# Side-chain swaps in a minibinder against a SnoaL-like protein

The target was a SnoaL-like domain-containing protein, possibly a single domain of it.

Target sequence: MTPEQWVRNYAHAWETRNTYEIVSLFTPDASYYSYVFDEPHVGHNAIQLYWETAAGQQREIKVRMAKPIVSSDGEEGTNRAAVEWWTTMVDPEKGPVSVTGVMLVKFTVEGLCWELWEYWELQDGMREPPEGWGGID

Starting binder: MRSSRREIRRFARRYARHYMRSRLPLGNVFIRLYRHLVREGYDVGSLSGLLALFRRELRRYKRRHR

Folding the sequences together gives this model.
Amino acid sequence: MTPEQWVRNYAHAWETRNTYEIVSLFTPDASYYSYVFDEPHVGHNAIQLYWETAAGQQREIKVRMAKPIVSSDGEEGTNRAAVEWWTTMVDPEKGPVSVTGVMLVKFTVEGLCWELWEYWELQDGMREPPEGWGGID
Amino acid sequence: MRSSRREIRRFARRYARHYMRSRLPLGNVFIRLYRHLVREGYDVGSLSGLLALFRRELRRYKRRHR
């Protein structure tokens, strides 16, 4: 699985709220930093729990992914990616929210993620990305 | 293993207040609540039950802080 395929699968799983598809993108011992100042979600069970309480509670999810910036400079020539993302959604308690940021993803040779870091900003309201954001079609 | 529903509700209320005052997503704050309760030895029951309790406390906060 290429980094680009991985990112597409991640976005699709998020929009469809498919926590099993999300978990399948990670190694059994992966670390997922959904907030850089918190302990990571470690392993499939913890990642699934987080996604059930995050995406599983969101509605009207629209995920936009910029073109991934990929480097083959990881351990043993493995890939790393940086991906800007912009997601709008409806939270049942807060109403419309927008979240945009970057995720840093480290891959195995098979193309599974073993470490992910999210860096993001959240705003109340439905906010669309500015024109030309992410350089995507 | 602790099973006090009143204590669990009290923690849920505190974390609900934190969520409403912060720019953190619901999942991030809920996971903090869950981890805290497990670390302290509480029997949290089902995940869906704890989430429902957490959401109930969120709605109470909103009513009291118009």

All structures and binding effects here were computed, so however believable they seem, they remain unmeasured predictions.

## 1. L26F+F30Y

Both swaps lay in the binder's second helix. Leu26 grazed the target's Thr53, Gln57, Asp91 and Glu93, while Phe30 packed against target Thr53.

Predicted binding was about the same, and the starting design remained the incumbent, the best so far. The variant could not be placed reliably on the target, so the tie said little about either new ring.

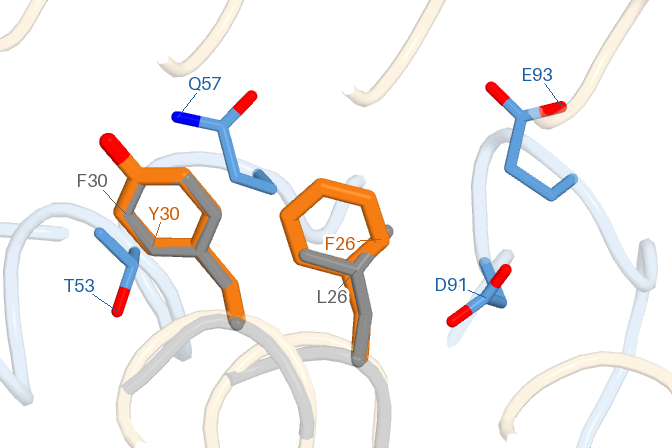
L26F+F30Y near target Thr53, Gln57, Asp91 and Glu93, with old side chains gray, new ones orange and target residues blue. Only one of the repeated predictions is pictured each time, with dashes for its possible hydrogen bonds; the discussion ignores those that don't recur across predictions.

## 2. R23G+F30G+L47F

The binder's loop residue Arg23 hydrogen-bonded to the backbone of target Leu122. Binder Phe30 rested on target Thr53, and binder Leu47, in the third helix, on target Leu49.

This variant was predicted to bind more weakly and was dropped. Its pose was uncertain, but glycine has no side chain to replace the lost ones, and it can also loosen a helix.

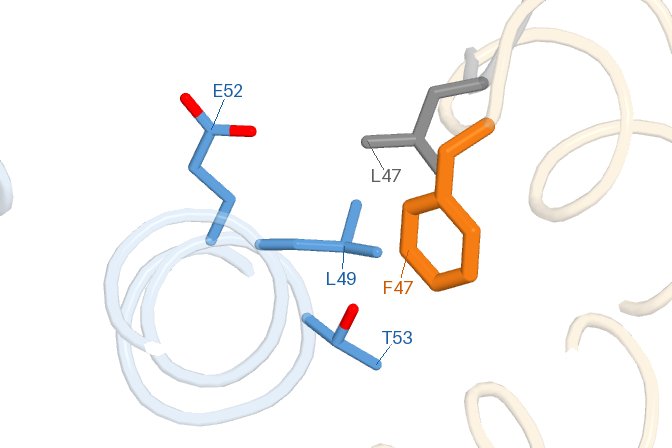
L47F beside target Leu49, Glu52 and Thr53.

## 3. R17A+P25L

Arg17, in the binder's first helix, had no lasting contact with the target. Pro25, in the following loop, lay against target Trp120 and Leu122.

Predicted binding became much stronger, and both swaps entered the new incumbent. Binder Leu25 packed on target Leu122, and the backbone of binder Leu24 gained a hydrogen bond to target Lys94. The binder lost Asn28's bond to target Ser34 and Arg59's salt bridge to target Glu93. Removing proline may have let the loop settle better, though Ala17, still without contacts, could have helped by stabilizing its helix.

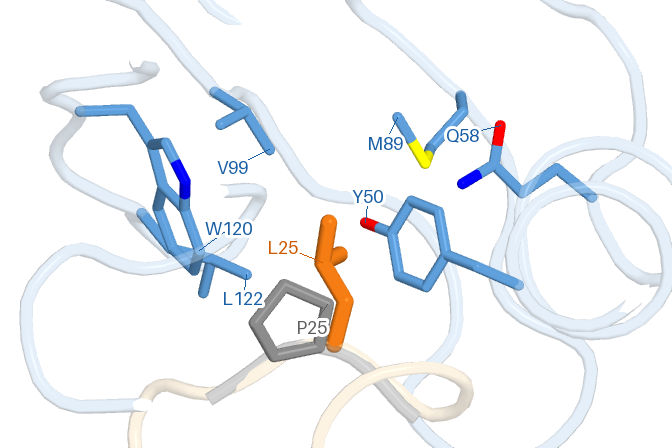
P25L among target Tyr50, Gln58, Met89, Val99, Trp120 and Leu122.

## 4. N28R+L51I+L58F

Asn28, in the binder's second helix, touched target Trp120. In its third helix, Leu51 and Leu58 leaned on target Gln57 and Glu93, respectively.

The result was far weaker predicted binding, and the incumbent stayed. No dependable pose emerged. Arginine and phenylalanine add bulk and isoleucine branches close to the backbone, so any of them might have spoiled the fit.

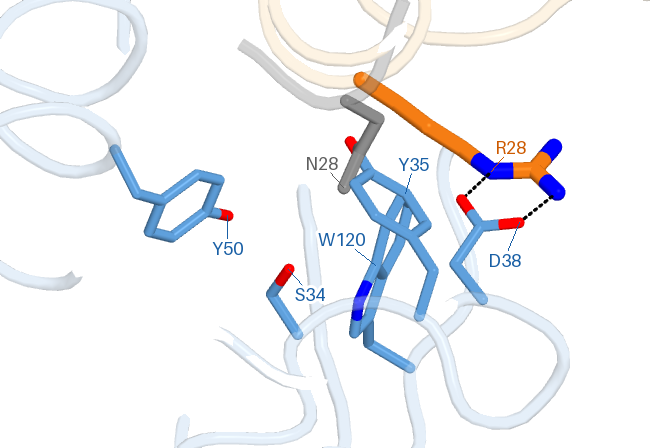
N28R with target Ser34, Tyr35, Asp38, Tyr50 and Trp120.

## 5. L25Y+L53E+L58I

Binder Leu25 contacted target Leu122, and binder Leu58 contacted target Glu93. Leu53, in the binder's third helix, had no regular partner on the target.

Predicted binding hardly moved, so nothing was carried forward. Binder Tyr25 hydrogen-bonded to target Tyr50 and packed against it and against Ala54, Trp120 and Leu122. On the binder, Ile58 kept the old contact, Glu53 made none, Gly27 gained a backbone bond to target Thr53, and Arg59 recovered its salt bridge. The richer contacts did not explain the tie.

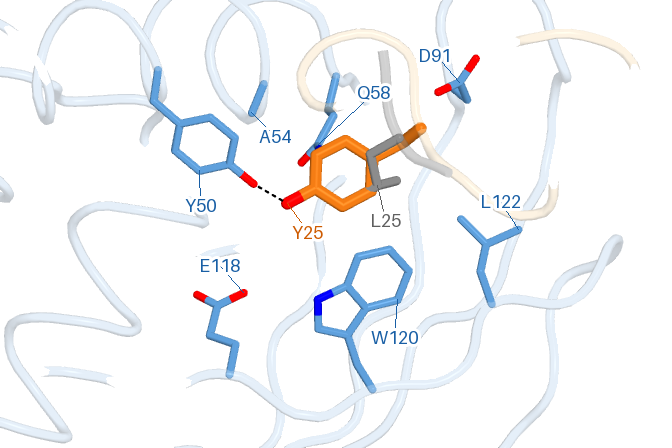
L25Y amid target Tyr50, Ala54, Gln58, Asp91, Glu118, Trp120 and Leu122.

## 6. Y19D+F30M

Tyr19, in the binder's first helix, hydrogen-bonded to target Asp91 and held target Lys94 through packing and a backbone bond. Binder Phe30 covered target Thr53.

The variant was set aside with much weaker predicted binding. Its placement was unreliable, but a short, negative aspartate would be expected to lose the ring's packing and repel target Asp91 and Glu93. Met30 may have added to the cost.

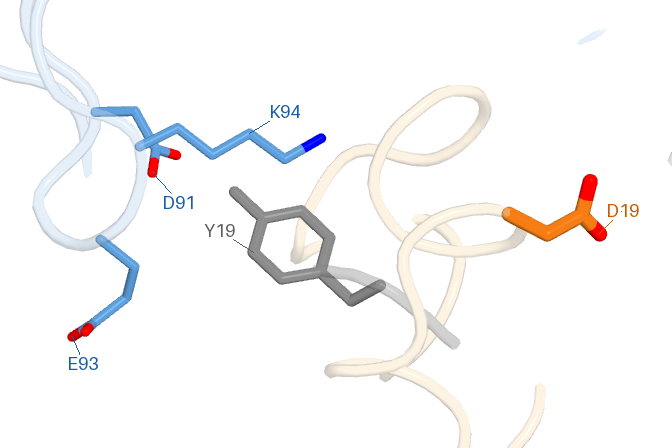
Y19D near target Asp91, Glu93 and Lys94, with the variant laid onto the earlier design's pose.

## 7. I31R+R32K+R35V

All three swaps fell in the binder's second helix. Ile31 packed on target His41, Leu49 and Tyr50, and Arg32 formed a salt bridge with target Asp38. Arg35 hydrogen-bonded to target His41 and the backbone of Glu39 and Pro40.

Predicted binding weakened, leaving the incumbent in place. Binder Lys32 kept the bridge and Arg31 took over the backbone bonds, while Val35 had no steady contact. Binder Arg31 no longer packed on target Leu49 or Tyr50, and binder Tyr34 and Leu51 lost their packing too. Giving up this largely hydrophobic contact probably hurt.

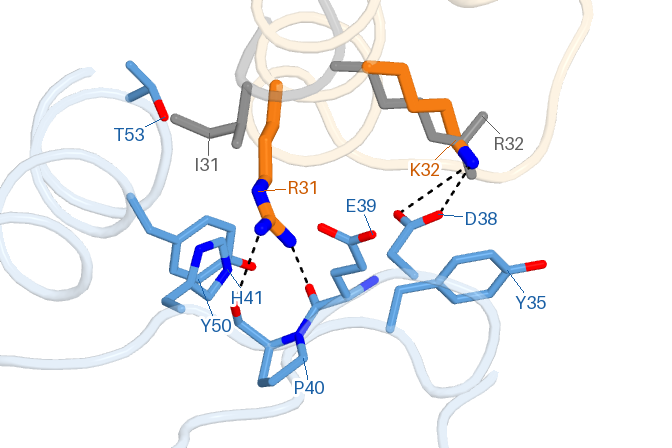
I31R+R32K beside target Tyr35, Asp38, Glu39, Pro40, His41, Tyr50 and Thr53.

## 8. Y19M+F30I

These swaps replaced two binder rings: Tyr19, which engaged target Asp91 and Lys94, and Phe30, which sat on target Thr53.

Binding was predicted to be weaker, and neither swap was kept. Binder Met19 packed on target Glu93 and Lys94 and retained the backbone bond, while binder Ile30 still met target Thr53. Methionine has no hydroxyl to offer target Asp91, a plausible cost, although the smaller residue at 30 and shifts in packing elsewhere could also have mattered.

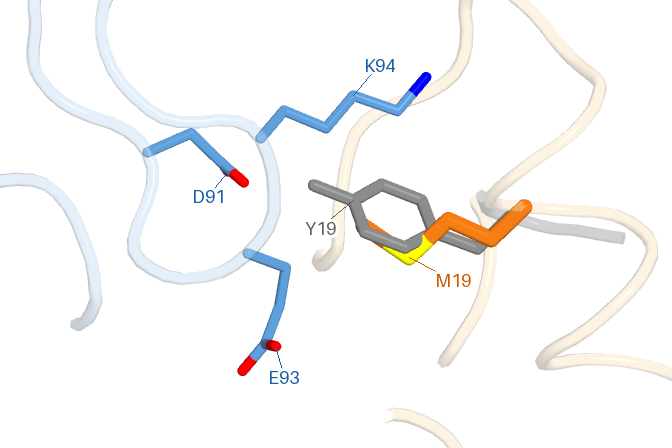
Y19M next to target Asp91, Glu93 and Lys94.

## 9. I31R+Y34I+R35H

Along the binder's second helix, Ile31 touched target His41, Leu49 and Tyr50, and Tyr34 also touched target Leu49. Binder Arg35 bonded to the target loop from Glu39 to His41.

Predicted binding fell to a much weaker level, and the incumbent held. Binder Arg31 again turned toward that loop, while binder Ile34 and His35 only brushed target Leu49 and Glu39, respectively. Binder Arg39 also lost its salt bridge to target Glu39. The helix had apparently surrendered both packing and polar anchors.

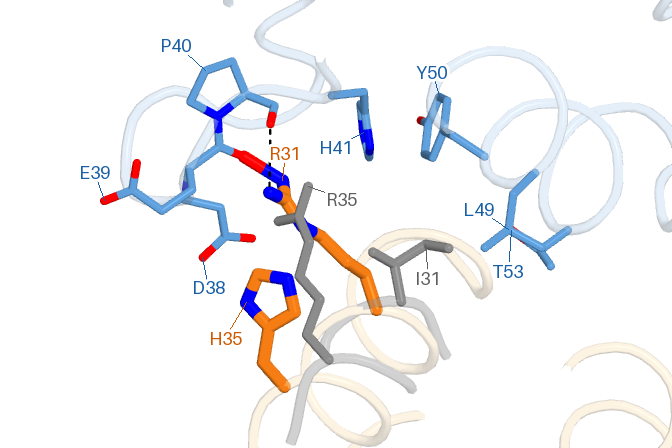
I31R+R35H with target Asp38, Glu39, Pro40, His41, Leu49, Tyr50 and Thr53.

## 10. M20L+L25A+L26F

Met20, in the binder's first helix, lightly touched target Glu93. Binder Leu25 packed on target Leu122, and binder Leu26 skimmed target Thr53, Gln57 and Asp91.

There was no clear change in predicted binding, and the swaps were not adopted. Binder Leu20 and Ala25 made only faint contacts, whereas binder Phe26 settled against target Gln57 and Pro92. The ring may have offset the smaller side chain at 25, or that position may have needed little bulk.

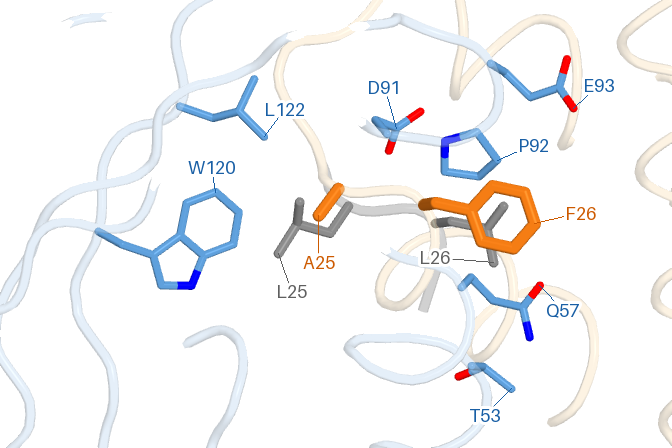
L26F+L25A near target Thr53, Gln57, Asp91, Pro92, Glu93, Trp120 and Leu122.

## 11. Y34V+L47V

Binder Tyr34 and Leu47 both packed on target Leu49, from the second and third helices.

With predicted binding essentially level, the incumbent remained. Binder Val47 still reached target Leu49 but Val34 did not, and binder Gly27 gained a backbone bond to target Thr53. The ring at 34 seemed dispensable in this combination.

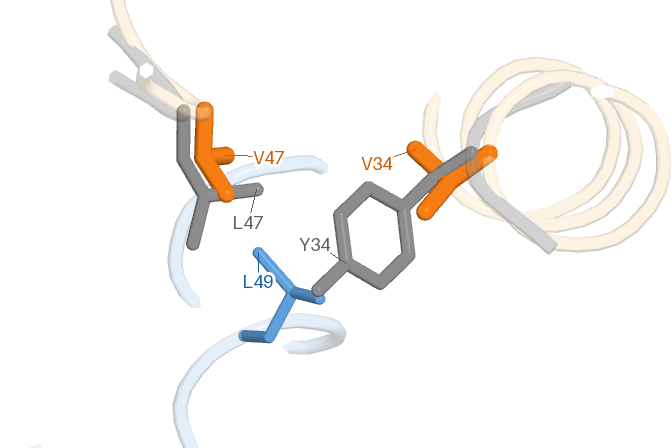
L47V+Y34V around target Leu49.

## 12. I31Y+R32F+L58V

Binder Ile31 lay on target His41, Leu49 and Tyr50. Binder Arg32 was paired with target Asp38, and binder Leu58 rested against target Glu93.

Stronger predicted binding made this variant the incumbent, with all three swaps. Binder Tyr31 packed on target His41 and Tyr50 and hydrogen-bonded to the histidine. Binder Phe32 packed on target Tyr35, while Val58 kept the old contact. Binder Arg35 traded its hydrogen bonds for a salt bridge to target Asp38, and binder Leu26 gained a backbone bond to target Asp91. The two rings probably suited this aromatic surface, though neither was tested alone.

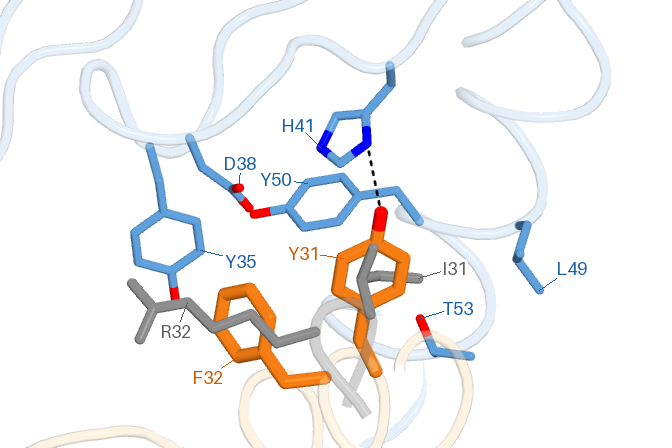
I31Y+R32F against target Tyr35, Asp38, His41, Leu49, Tyr50 and Thr53.

## 13. L24F+L25Y

In the binder's loop, Leu24 made a backbone bond to target Lys94, and Leu25 packed on target Asp91, Val97 and Leu122.

The variant showed weaker predicted binding and was discarded. Binder Phe24 kept the bond and reached target Trp120 and Leu122. Binder Tyr25 hydrogen-bonded to target Gln58 and packed on Met89, Asp91 and Leu122. These contacts offered no clear reason for the loss. Since tyrosine at 25 had been tolerated in variant 5, two adjacent rings may have strained the loop.

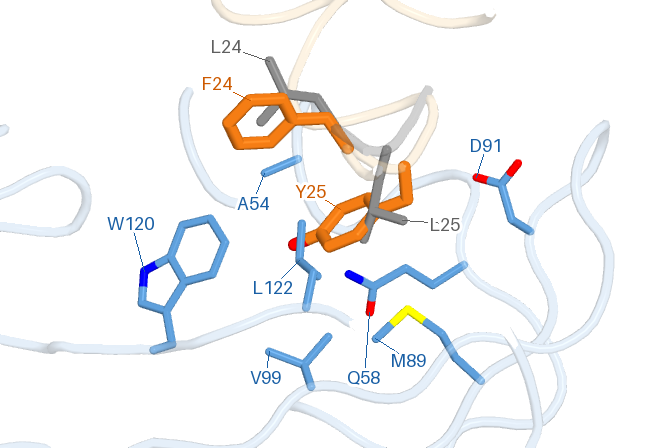
L25Y+L24F among target Ala54, Gln58, Met89, Asp91, Val99, Trp120 and Leu122.

## 14. L25E+L26G+Y34L

Binder Leu25 sat against target Asp91, Val97 and Leu122. Binder Leu26 packed on target Gln57 and Pro92 and bonded to Asp91 through its backbone, while binder Tyr34 touched target Leu49.

Predicted binding was far weaker, so the incumbent stood. The model found no trustworthy arrangement. Glutamate would likely put a negative charge beside target Asp91 in otherwise oily surroundings, and glycine would remove the neighboring packing.

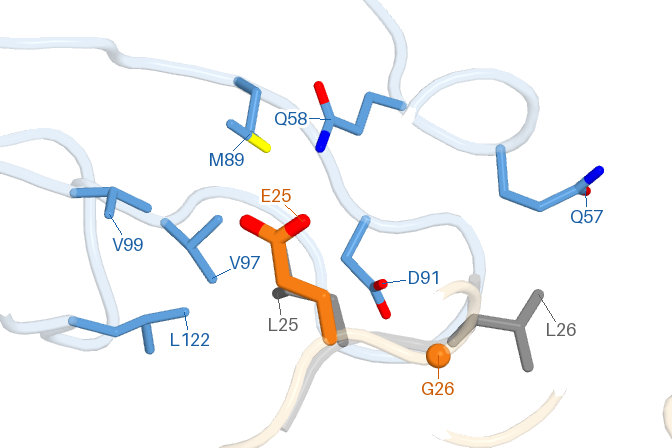
L25E+L26G near target Gln57, Gln58, Met89, Asp91, Val97, Val99 and Leu122, with the variant superposed on the earlier design's pose.

## 15. F30W+R35H+L51A

Binder Phe30 and Leu51 packed on target Thr53 and Gln57, respectively, and binder Arg35 formed a salt bridge with target Asp38.

These swaps gave much weaker predicted binding and were left behind. With the pose in doubt, the cause stayed open. Tryptophan might crowd its site, alanine would offer little packing, and the shorter, mostly neutral histidine would be a poor partner for aspartate.

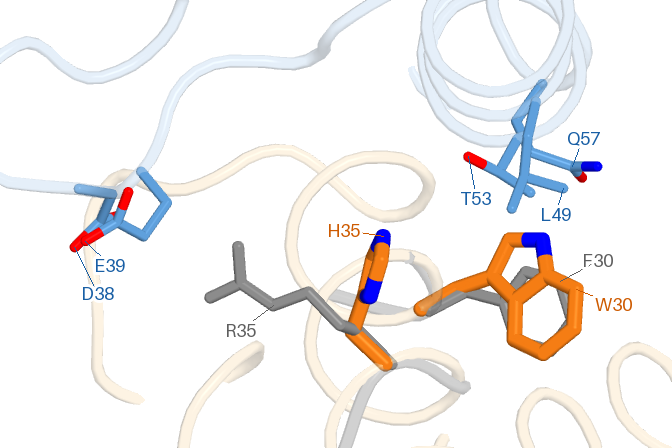
F30W+R35H beside target Asp38, Glu39, Leu49, Thr53 and Gln57.

## 16. Y19K+R23M+K62E

Binder Tyr19 engaged target Asp91, Glu93 and Lys94, and binder Arg23 hydrogen-bonded to target Gln123. Lys62, in the binder's third helix, was salt-bridged to target Glu93.

The incumbent stayed, as the variant's predicted binding was weaker by a wide margin. No binding mode could be assigned with confidence. Reversing the charge at 62 would presumably turn attraction into repulsion, while the other swaps removed a ring and a hydrogen-bonding side chain.

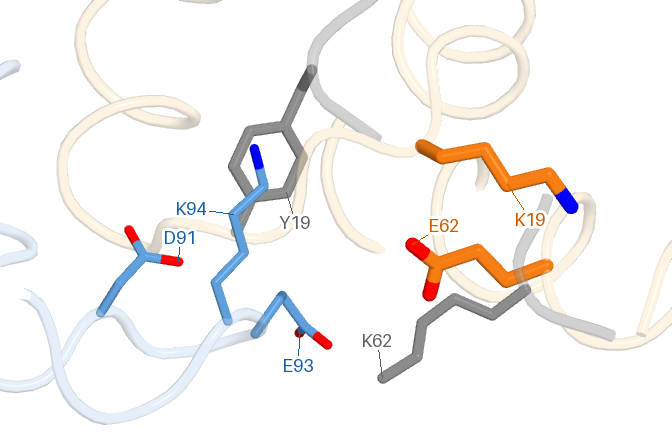
Y19K+K62E near target Asp91, Glu93 and Lys94, with the variant overlaid on the earlier design's pose.

## 17. H18F+N28D+S48D

Binder Asn28 hydrogen-bonded to target Tyr35. His18 and Ser48, in the binder's first and third helices, made no sustained contact with the target.

Predicted binding grew stronger, and all three swaps passed into the new incumbent. Binder Asp28 hydrogen-bonded to both target Tyr35 and Tyr50, as suits a carboxylate facing tyrosine hydroxyls. Binder Leu25 reached target Met89, and binder Arg59 regained its bridge to target Glu93. Asp28 offered the most direct explanation, but Phe18 and Asp48, still off the interface, might have helped the binder's fold.

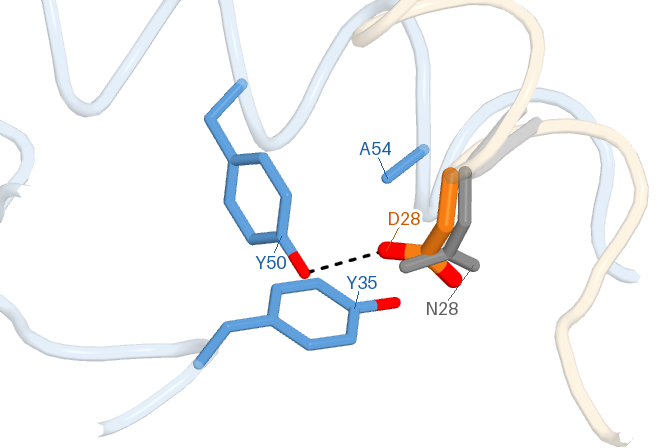
N28D with target Tyr35, Tyr50 and Ala54.

## 18. L25P+Y31I+F32R

These swaps restored three starting residues. Binder Leu25 had been packing on target Met89, Asp91 and Leu122, binder Tyr31 on target His41, Leu49 and Tyr50, and binder Phe32 on target Tyr35.

Much weaker binding was predicted, and the reversions were rejected. Binder Pro25 returned to target Trp120 and Leu122, binder Ile31 held only target Leu49, and binder Asp28 lost its grip on target Tyr35. Binder Arg32 reclaimed target Asp38 from Arg35. The loss supported the value of Leu25, Tyr31 and Phe32 as a group.

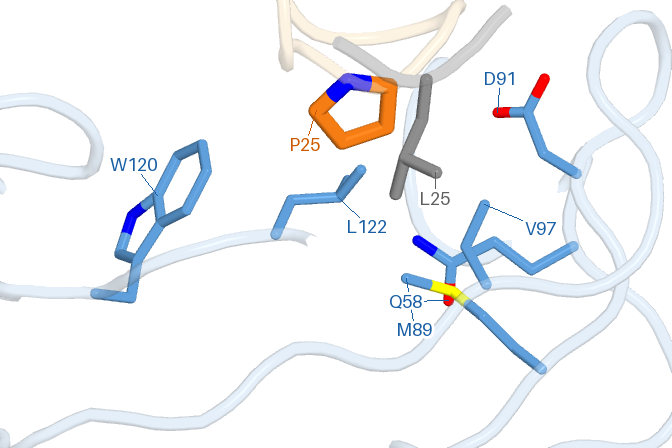
L25P among target Gln58, Met89, Asp91, Val97, Trp120 and Leu122.

## 19. G27R+D28A+L51Y

Gly27, in the binder's second helix, lay in slight contact with target Thr53, Ala54 and Gln57. Binder Asp28 bonded to target Tyr35 and Tyr50, and binder Leu51 packed on target Gln57.

Predicted binding turned sharply weaker, and the incumbent was retained. The pose was unresolved. Alanine cannot make the aspartate's hydrogen bonds, and arginine or tyrosine may have been too large for the available space.

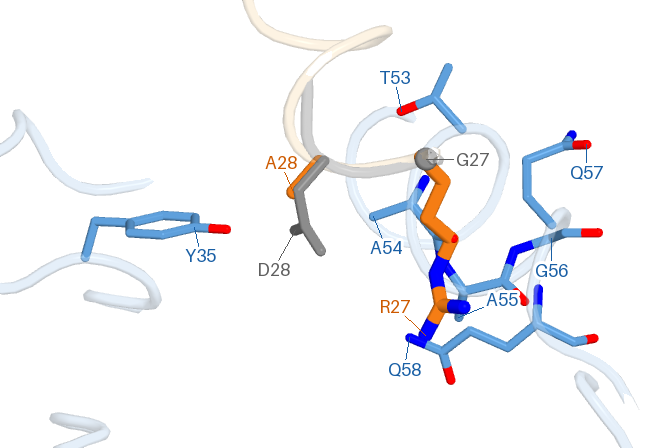
D28A+G27R near target Tyr35, Thr53, Ala54, Ala55, Gly56, Gln57 and Gln58, with the variant placed on the earlier design's pose.

## The best design

Variant 17 was the overall best, carrying R17A+H18F+P25L+N28D+I31Y+R32F+S48D+L58V. Its predicted binding was far stronger than the starting design's, and its interface was modelled with confidence.

Final binder: MRSSRREIRRFARRYAAFYMRSRLLLGDVFYFLYRHLVREGYDVGSLDGLLALFRREVRRYKRRHR

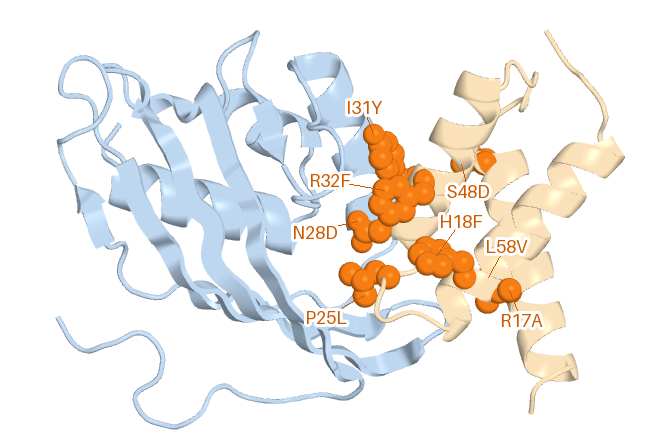
The whole final complex, with the target pale blue, the binder pale orange and side chains that differ from the start as orange spheres.

## What this target wants from a binder

The predictions favored an aromatic face on the binder's second helix: Tyr31 against target His41, Leu49 and Tyr50, Phe32 against target Tyr35, and Phe30 on target Thr53. Beside them, they favored Asp28 as an acceptor for the two target tyrosines.

At the target's Asp91 to Lys94 segment, the preferred binder combined Tyr19's ring and hydroxyl with backbone bonds from residues 22, 24 and 26. Binder Leu25 covered target Met89 and Leu122, although alanine and tyrosine were each tolerated there in one combination. Positive side chains met the acidic loops: binder Arg35 and Arg39 paired with target Asp38 and Glu39, and binder Arg55, Arg59 and Lys62 surrounded target Glu93. Binder positions 34, 47 and 58 accepted valine.

The predictions disfavored variants with proline at binder position 25, arginine at 31, acids at 19, 25 or 62, or any tested replacement for Tyr19, Arg35 or Leu51. Because swaps always came in groups, these preferences were inferences about each position, and extra contacts alone did not ensure stronger predicted binding.